# Minibinder design against a bacterial DUF3368 protein

The target is a bacterial DUF3368 domain-containing protein, and the sequence used may be a single domain of it. Its binding site combines helical leucines (L59, L63, L79, L100) with charged residues (D58, R62, E80) and a loop carrying D82 and D83.

Target sequence: MPKAVISDASCFILLKKIDQLDLLRKIYGSVVTTPTVMSEVRFEMPDWVVVRKPANTDLEERLRMVVDRGEASAMVLALETDDSTLILDDLRARKEARSLGIEVTGTLGVILKGKRDGCIAAVDPLIQAIRKTNFRLSKEVEEEVLRLAGESEA

Starting binder sequence: MTEGQYEIQSLAAGIIILRLRRKIARAGRAGKAALAAELGRRLDRVVKIPDLERRKREARRVVRRLLREYGKDSPSAARNLRAILRQLQ

Predicted starting complex, target first:
Amino acid sequence: MPKAVISDASCFILLKKIDQLDLLRKIYGSVVTTPTVMSEVRFEMPDWVVVRKPANTDLEERLRMVVDRGEASAMVLALETDDSTLILDDLRARKEARSLGIEVTGTLGVILKGKRDGCIAAVDPLIQAIRKTNFRLSKEVEEEVLRLAGESEA
Amino acid sequence: MTEGQYEIQSLAAGIIILRLRRKIARAGRAGKAALAAELGRRLDRVVKIPDLERRKREARRVVRRLLREYGKDSPSAARNLRAILRQLQ
Repeated sequence: MPKAVISDASCFILLKKIDQLDLLRKIYGSVVTTPTVMSEVRFEMPDWVVVRKPANTDLEERLRMVVDRGEASAMVLALETDDSTLILDDLRARKEARSLGIEVTGTLGVILKGKRDGCIAAVDPLIQAIRKTNFRLSKEVEEEVLRLAGESEA
Repeated sequence: MTEGQYEIQSLAAGIIILRLRRKIARAGRAGKAALAAELGRRLDRVVKIPDLERRKREARRVVRRLLREYGKDSPSAARNLRAILRQLQ
């Protein structure tokens, strides 16, 4: 059974841009986020996205000094939730979350899990769709993701 | 560690300790009342420790005790306690 999966805005936004938002439902069933993250996305979220407000406002305020507002809210919620994983893409935010003992993945990690779980047949088409967005994807990262997916042979 | 980083880490440890306190209470309701009372009193002292690293170390001792004495009775509790232990490193 999947544990609580909490997402920052970047994953929702990127997957929406490439018409793959439903991948989150296929992999996890439901995904949790915060009111602050909801205010950052500019589209209606599906019913399987559950919104929960973090309780520790002191920690949230402190984290806003070093990460984005949506990221801070999602980190506090992750700390408050047993057995959680947090989807974050920003490198600074990921470093901060890991320093707090939060289990972290990224949108590319979600896509890889989608293939591992049989929710998508191949990663490469999604990678090519991502290339057409403003998401930063180096050639090195693309090659590594394809290698991890078993799709290295062009 | 900067003062800002210390404050963040200290508040995060507090959140983790609150989760631990809830696990102690659940163990008490599940038949480990004496253990829960003892560990609850120890946690009351742990939260007052000013040094963050020592506070985390003492909290980890509480986690290990609960894992040893109750974790065999509940696989889900054991998973949650192991996660708490990791977060207190």

The 89-residue binder began with helix 1 along the leucines and helix 4 near target D82 and G101. All structures and binding outcomes here were predicted by computer, and none was measured. Each mutant was compared with its parent, the best design up to that point. Mutation positions always refer to the binder.

## Charged edges of the site

The first mutant combined E to R at position 7 with L to E at position 18. It was predicted to perform better against the target than the starting design. Binder E7 had formed a salt bridge with target R62, whereas R7 packed against that residue despite their like charges. Position 18 had no lasting contact in either form, and binder A12 gained packing on target L79. These contacts did not clearly explain the gain, and neither mutation was tested alone. Both were carried forward in the new parent.

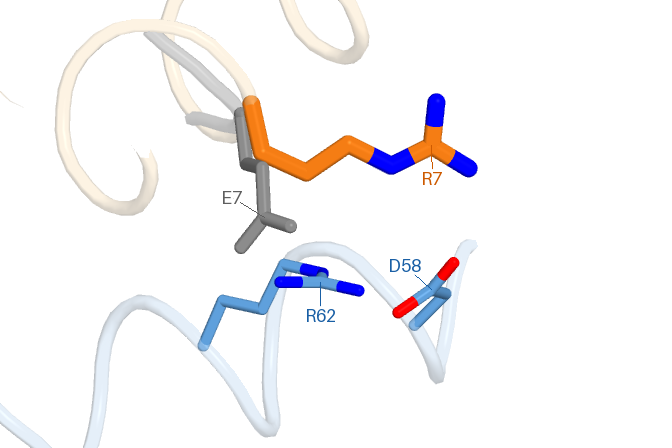
E to R at position 7 near target D58 and R62, with the old side chain gray, the new one orange and target residues blue. Each close-up shows one of several predicted models, with close polar atoms joined by dashes; the text goes by what most predictions agree on, which may be fewer bonds.

In helix 4, R to S at position 79 was paired with N to E at position 80. Versus the parent, this mutant was predicted to bind worse. Binder R79 had made a salt bridge with target D83, which serine hardly reached. Binder N80 had packed on target D82, and glutamate put a like charge there. Either change could have made the binder less suited to this acidic loop.

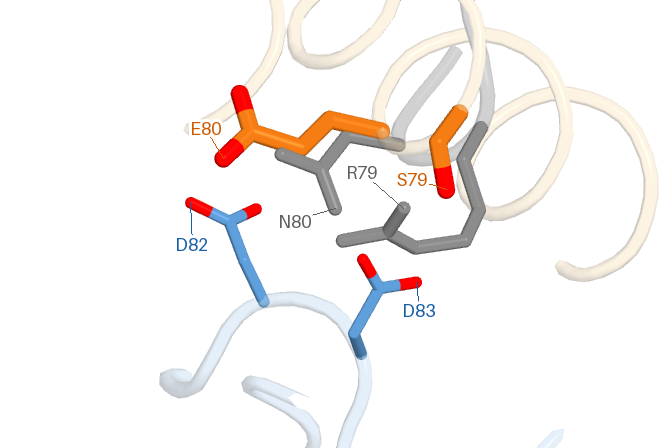
R to S at position 79 and N to E at position 80, with target D82 and D83.

## Helix 1 along the leucine patch

Another mutant carried R to P at position 7 and I to A at position 15. Our calculations indicated that the pair strongly disfavored complex formation. Proline only grazed target R62. Binder I15 had packed on target N56, L79 and E80, while alanine just brushed N56 and L79. Binder I8 also lost target L59, and binder Q9 lost its hydrogen bond to the backbone of target S99. Reduced packing and distortion of the helix by proline were both plausible causes.

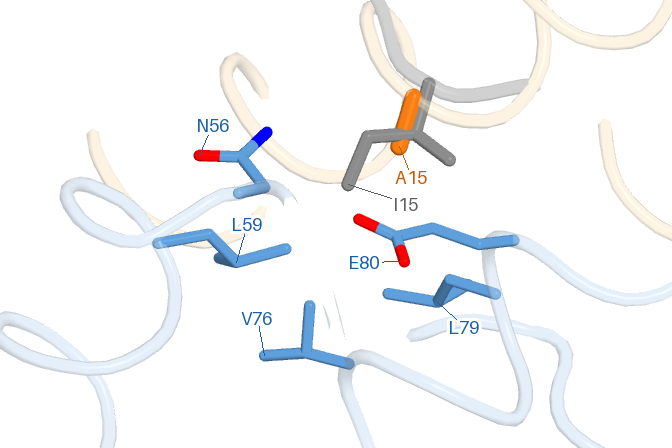
I to A at position 15, with target N56, L79 and E80.

A to D at position 12 appeared to leave predicted affinity far lower. The alanine had rested on target L79, and the mutant could not be placed on the target with confidence. Burying a carboxylate against leucine would probably have cost hydration with no compensating partner.

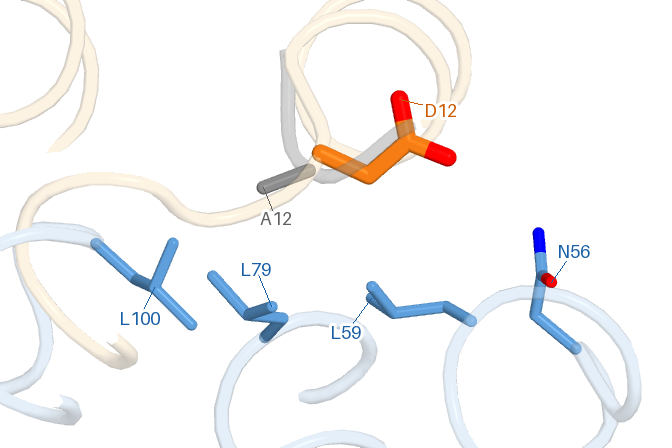
A to D at position 12, overlaid on the parent's pose near target L59, L79 and L100.

With I to K at position 15, the binder was predicted to perform far worse than the parent. No reliable pose emerged to replace the isoleucine's packing on target N56, L79 and E80. Although E80 offered an opposite charge, the position seemed to need compact nonpolar bulk.

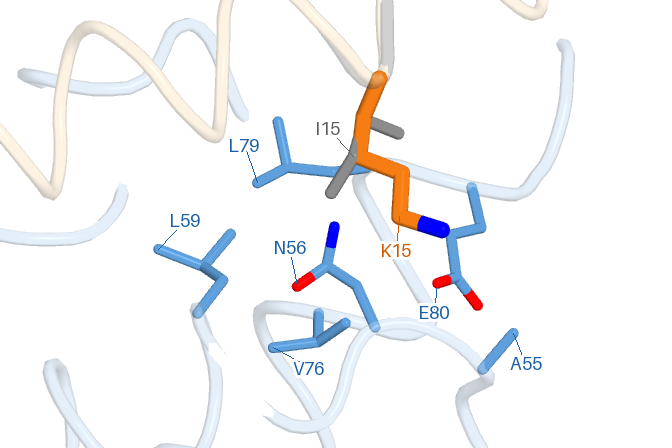
I to K at position 15, overlaid on the parent's pose near target N56, L79 and E80.

L to Q at position 11 was combined with A to G at position 12. Modelled binding was far worse than the parent's. Binder L11 had packed on target D58 and L59, and A12 on target L79, but the mutant's placement was uncertain. Glutamine added polarity and glycine removed a methyl group while favoring a looser helix, so either might have been responsible.

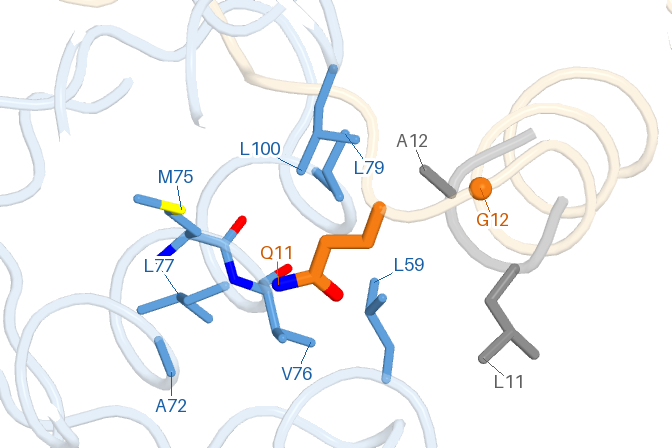
L to Q at position 11 and A to G at position 12, overlaid on the parent's pose near target L59, L79 and L100.

## Helix 1 from the leucines to the acidic loop

One mutant joined L to V at position 11 with R to K at position 19. The calculations indicated that this disfavored the complex. Valine kept target L59 but lost D58. Binder R19 had hydrogen bonded to the backbone of target L79, packed on E80 and T81, and formed a salt bridge with D82. Lysine bonded to the L79 and T81 backbones but lacked that salt bridge.

Elsewhere, binder I15 gained target L59 and binder R86 paired with target D83. However, binder I8 lost target L100, A12 lost target L79, and Q87 lost its bond to the target G101 backbone. The shorter reach of either new side chain may have contributed.

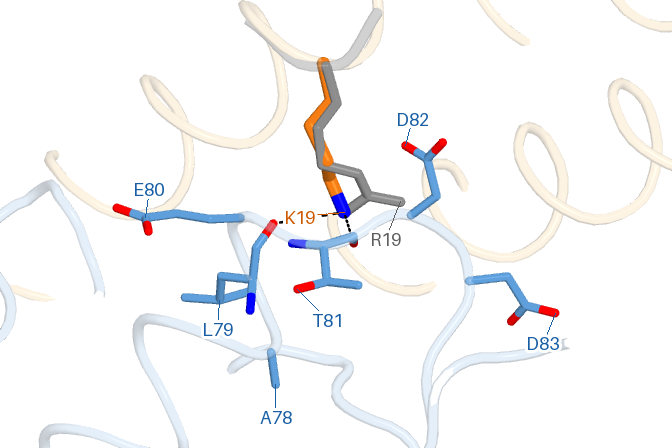
R to K at position 19, with target L79, E80, T81 and D82.

I to L at position 8, together with I to V at position 15, seemed to lower predicted affinity greatly. Binder I8 had packed on target L59, R62, L63 and L100, of which leucine kept only R62 and L63. V15 retained the isoleucine's partners, while binder L11 gained target R62 and A12 gained target L100. The losses at position 8 suggested that shape mattered even between isomers, though the smaller valine could also have played a part.

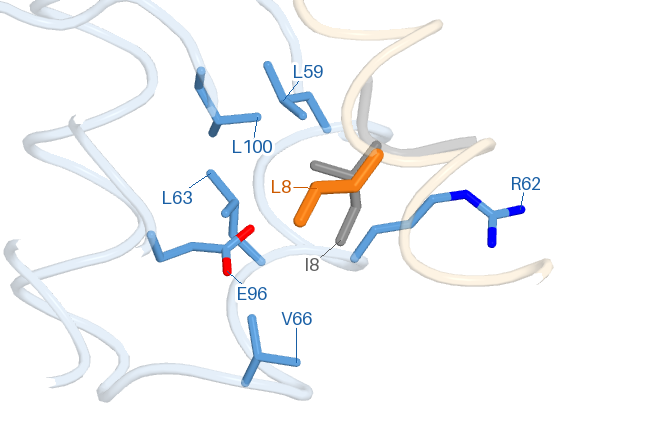
I to L at position 8, with target L59, R62, L63 and L100.

The mutant with L to F at position 11 was predicted to perform far worse against the target. Phenylalanine packed on target D58 and L59 just as leucine had, so the contacts did not account for the drop. The rigid ring may have fitted less well.

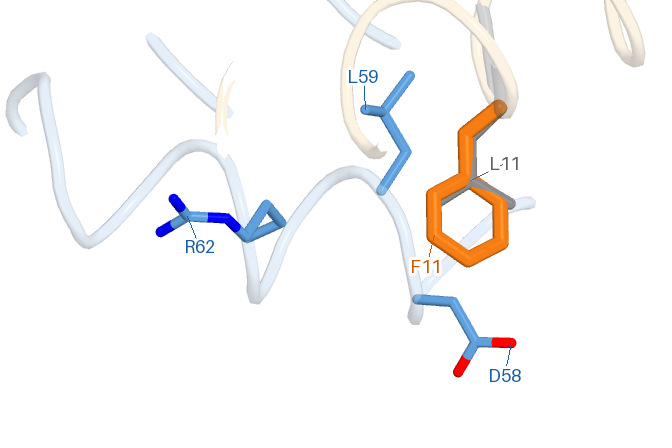
L to F at position 11, with target D58, L59 and R62.

Compared with the parent, R to A at position 19 was expected to bind far worse. Alanine kept none of the arginine's contacts with target L79 through D82, and binder A12 lost target L79 as well. This single mutation supported the view that R19 anchored helix 1 to the acidic loop.

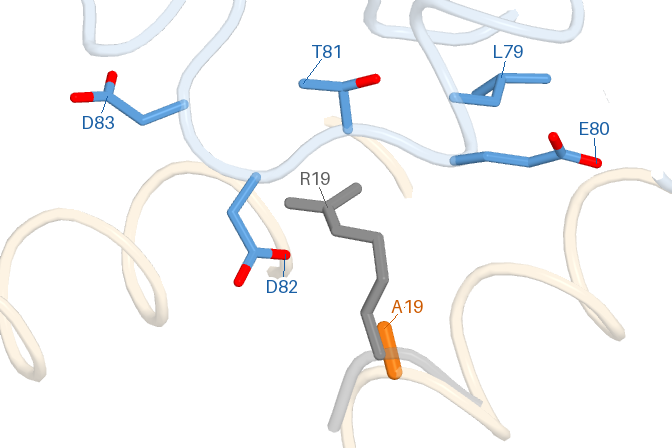
R to A at position 19, with target L79, E80, T81 and D82.

Our calculations showed I to Y at position 15 strongly disfavoring complex formation. Tyrosine packed on target N56 and E80 and added a hydrogen bond to E80, but it gave up L79. Binder I8 lost target L59, A12 lost target L79, and Q87 lost its bond to the target G101 backbone. The large ring probably disturbed more packing than the new bond could repay.

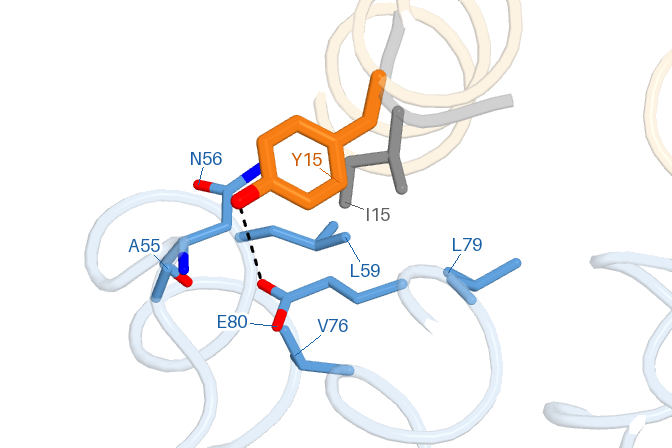
I to Y at position 15, with target N56, L79 and E80.

A to L at position 12 came with I to M at position 15, and predicted affinity ended up far lower. Binder L12 reached target L100 as well as L79, M15 exchanged target E80 for L59, and L11 gained target R62. Meanwhile, binder I8 lost target L59 and L100, and Q9 lost its bond to the target S99 backbone. Extra bulk or length in the middle of helix 1 may have displaced the turn before it.

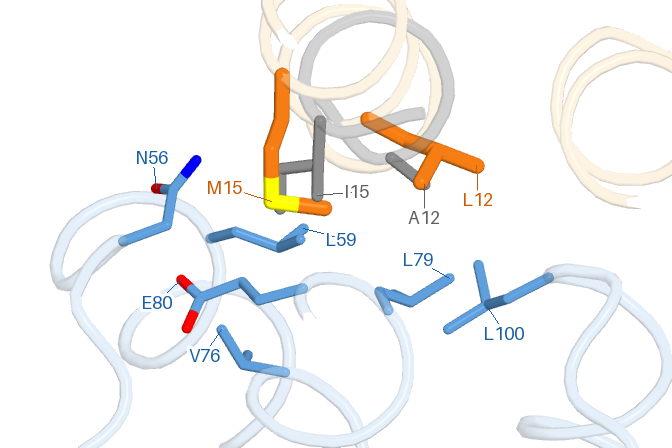
A to L at position 12 and I to M at position 15, with target N56, L59, L79 and L100.

With R to L at position 19, computed performance was far worse than the parent's. The mutant had no dependable binding pose. Leucine could supply neither the side-chain hydrogen bond to target L79 nor the salt bridge to D82, which suggested that nonpolar bulk was no substitute here.

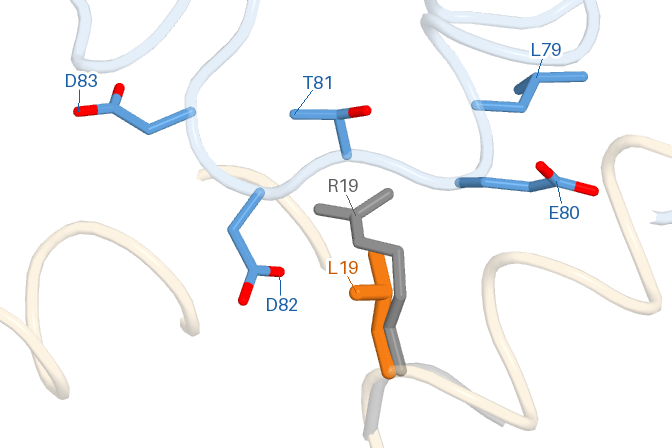
R to L at position 19, overlaid on the parent's pose near target L79, E80 and D82.

## Around target S99 to G101

I to H at position 8 was paired with Q to Y at position 87, in helix 4. Versus the parent, the mutant was predicted to bind far worse. Binder I8 had sat among target L59, R62, L63 and L100, and Q87 had packed on and hydrogen bonded to target G101. The mutant's position could not be settled. A polar imidazole among leucines was a likely liability, but the tyrosine's effect could not be separated from it.

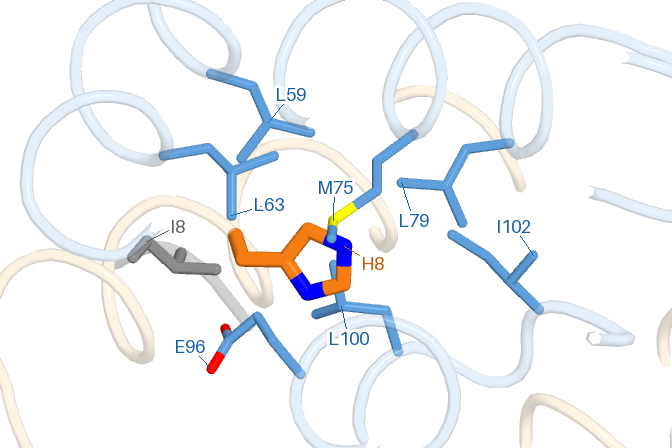
I to H at position 8, overlaid on the parent's pose near target L59, L63 and L100.

Q to F at position 9 favored complex formation in our calculations. Glutamine had hydrogen bonded to the backbone of target S99, whereas phenylalanine packed on S99 and L100. Binder R19 added packing on target D82, and binder S74 and S76 formed hydrogen bonds to it. Binder I8 lost target L100, A12 lost target L79, and R79 lost its salt bridge to target D83. Covering nonpolar surface with the ring may have outweighed these losses, and the mutation was kept.

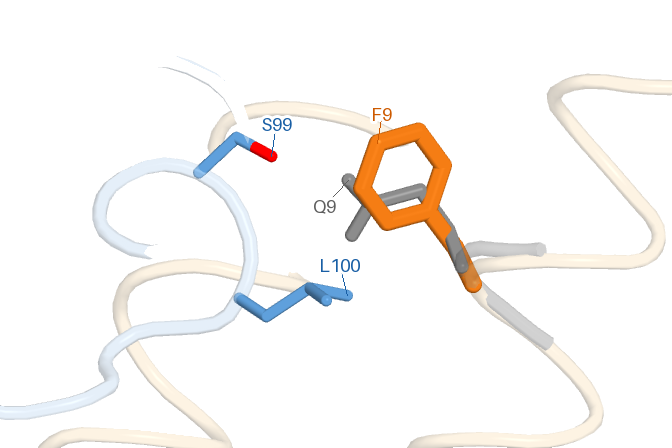
Q to F at position 9, with target S99 and L100.

## The resulting design

The best design carried E to R at position 7, Q to F at position 9 and L to E at position 18. It was predicted to bind far better than the starting design, with a confidently modelled interface. In that model, binder R7 formed a salt bridge with target D58, and binder R79 formed one with target E103.

Final binder sequence: MTEGQYRIFSLAAGIIIERLRRKIARAGRAGKAALAAELGRRLDRVVKIPDLERRKREARRVVRRLLREYGKDSPSAARNLRAILRQLQ

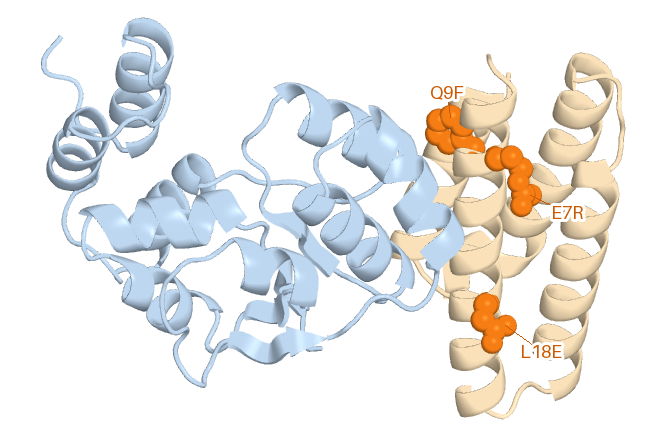
The final complex, with the target pale blue, the binder pale orange and side chains that differ from the start as orange spheres.

## What the target wants from a binder

The predictions favored a closely fitted nonpolar face on helix 1: isoleucine at positions 8 and 15, leucine at 11 and a small alanine at 12, over the target's leucines. They also favored an aromatic ring at position 9 against target S99 and L100. Arginine was preferred at position 19, where it could reach both the target L79 backbone and D82, supported by binder K23, S74 and S76. Arginine at 7 and glutamate at 18 were favored only as a pair.

The predictions argued against charges at positions 12 and 15, aromatic rings at 11 and 15, and uncharged replacements for R19. Paired mutations gave more tentative warnings against proline or glycine in helix 1, conservative swaps on its packed face, and making helix 4 more negative beside target D82 and D83.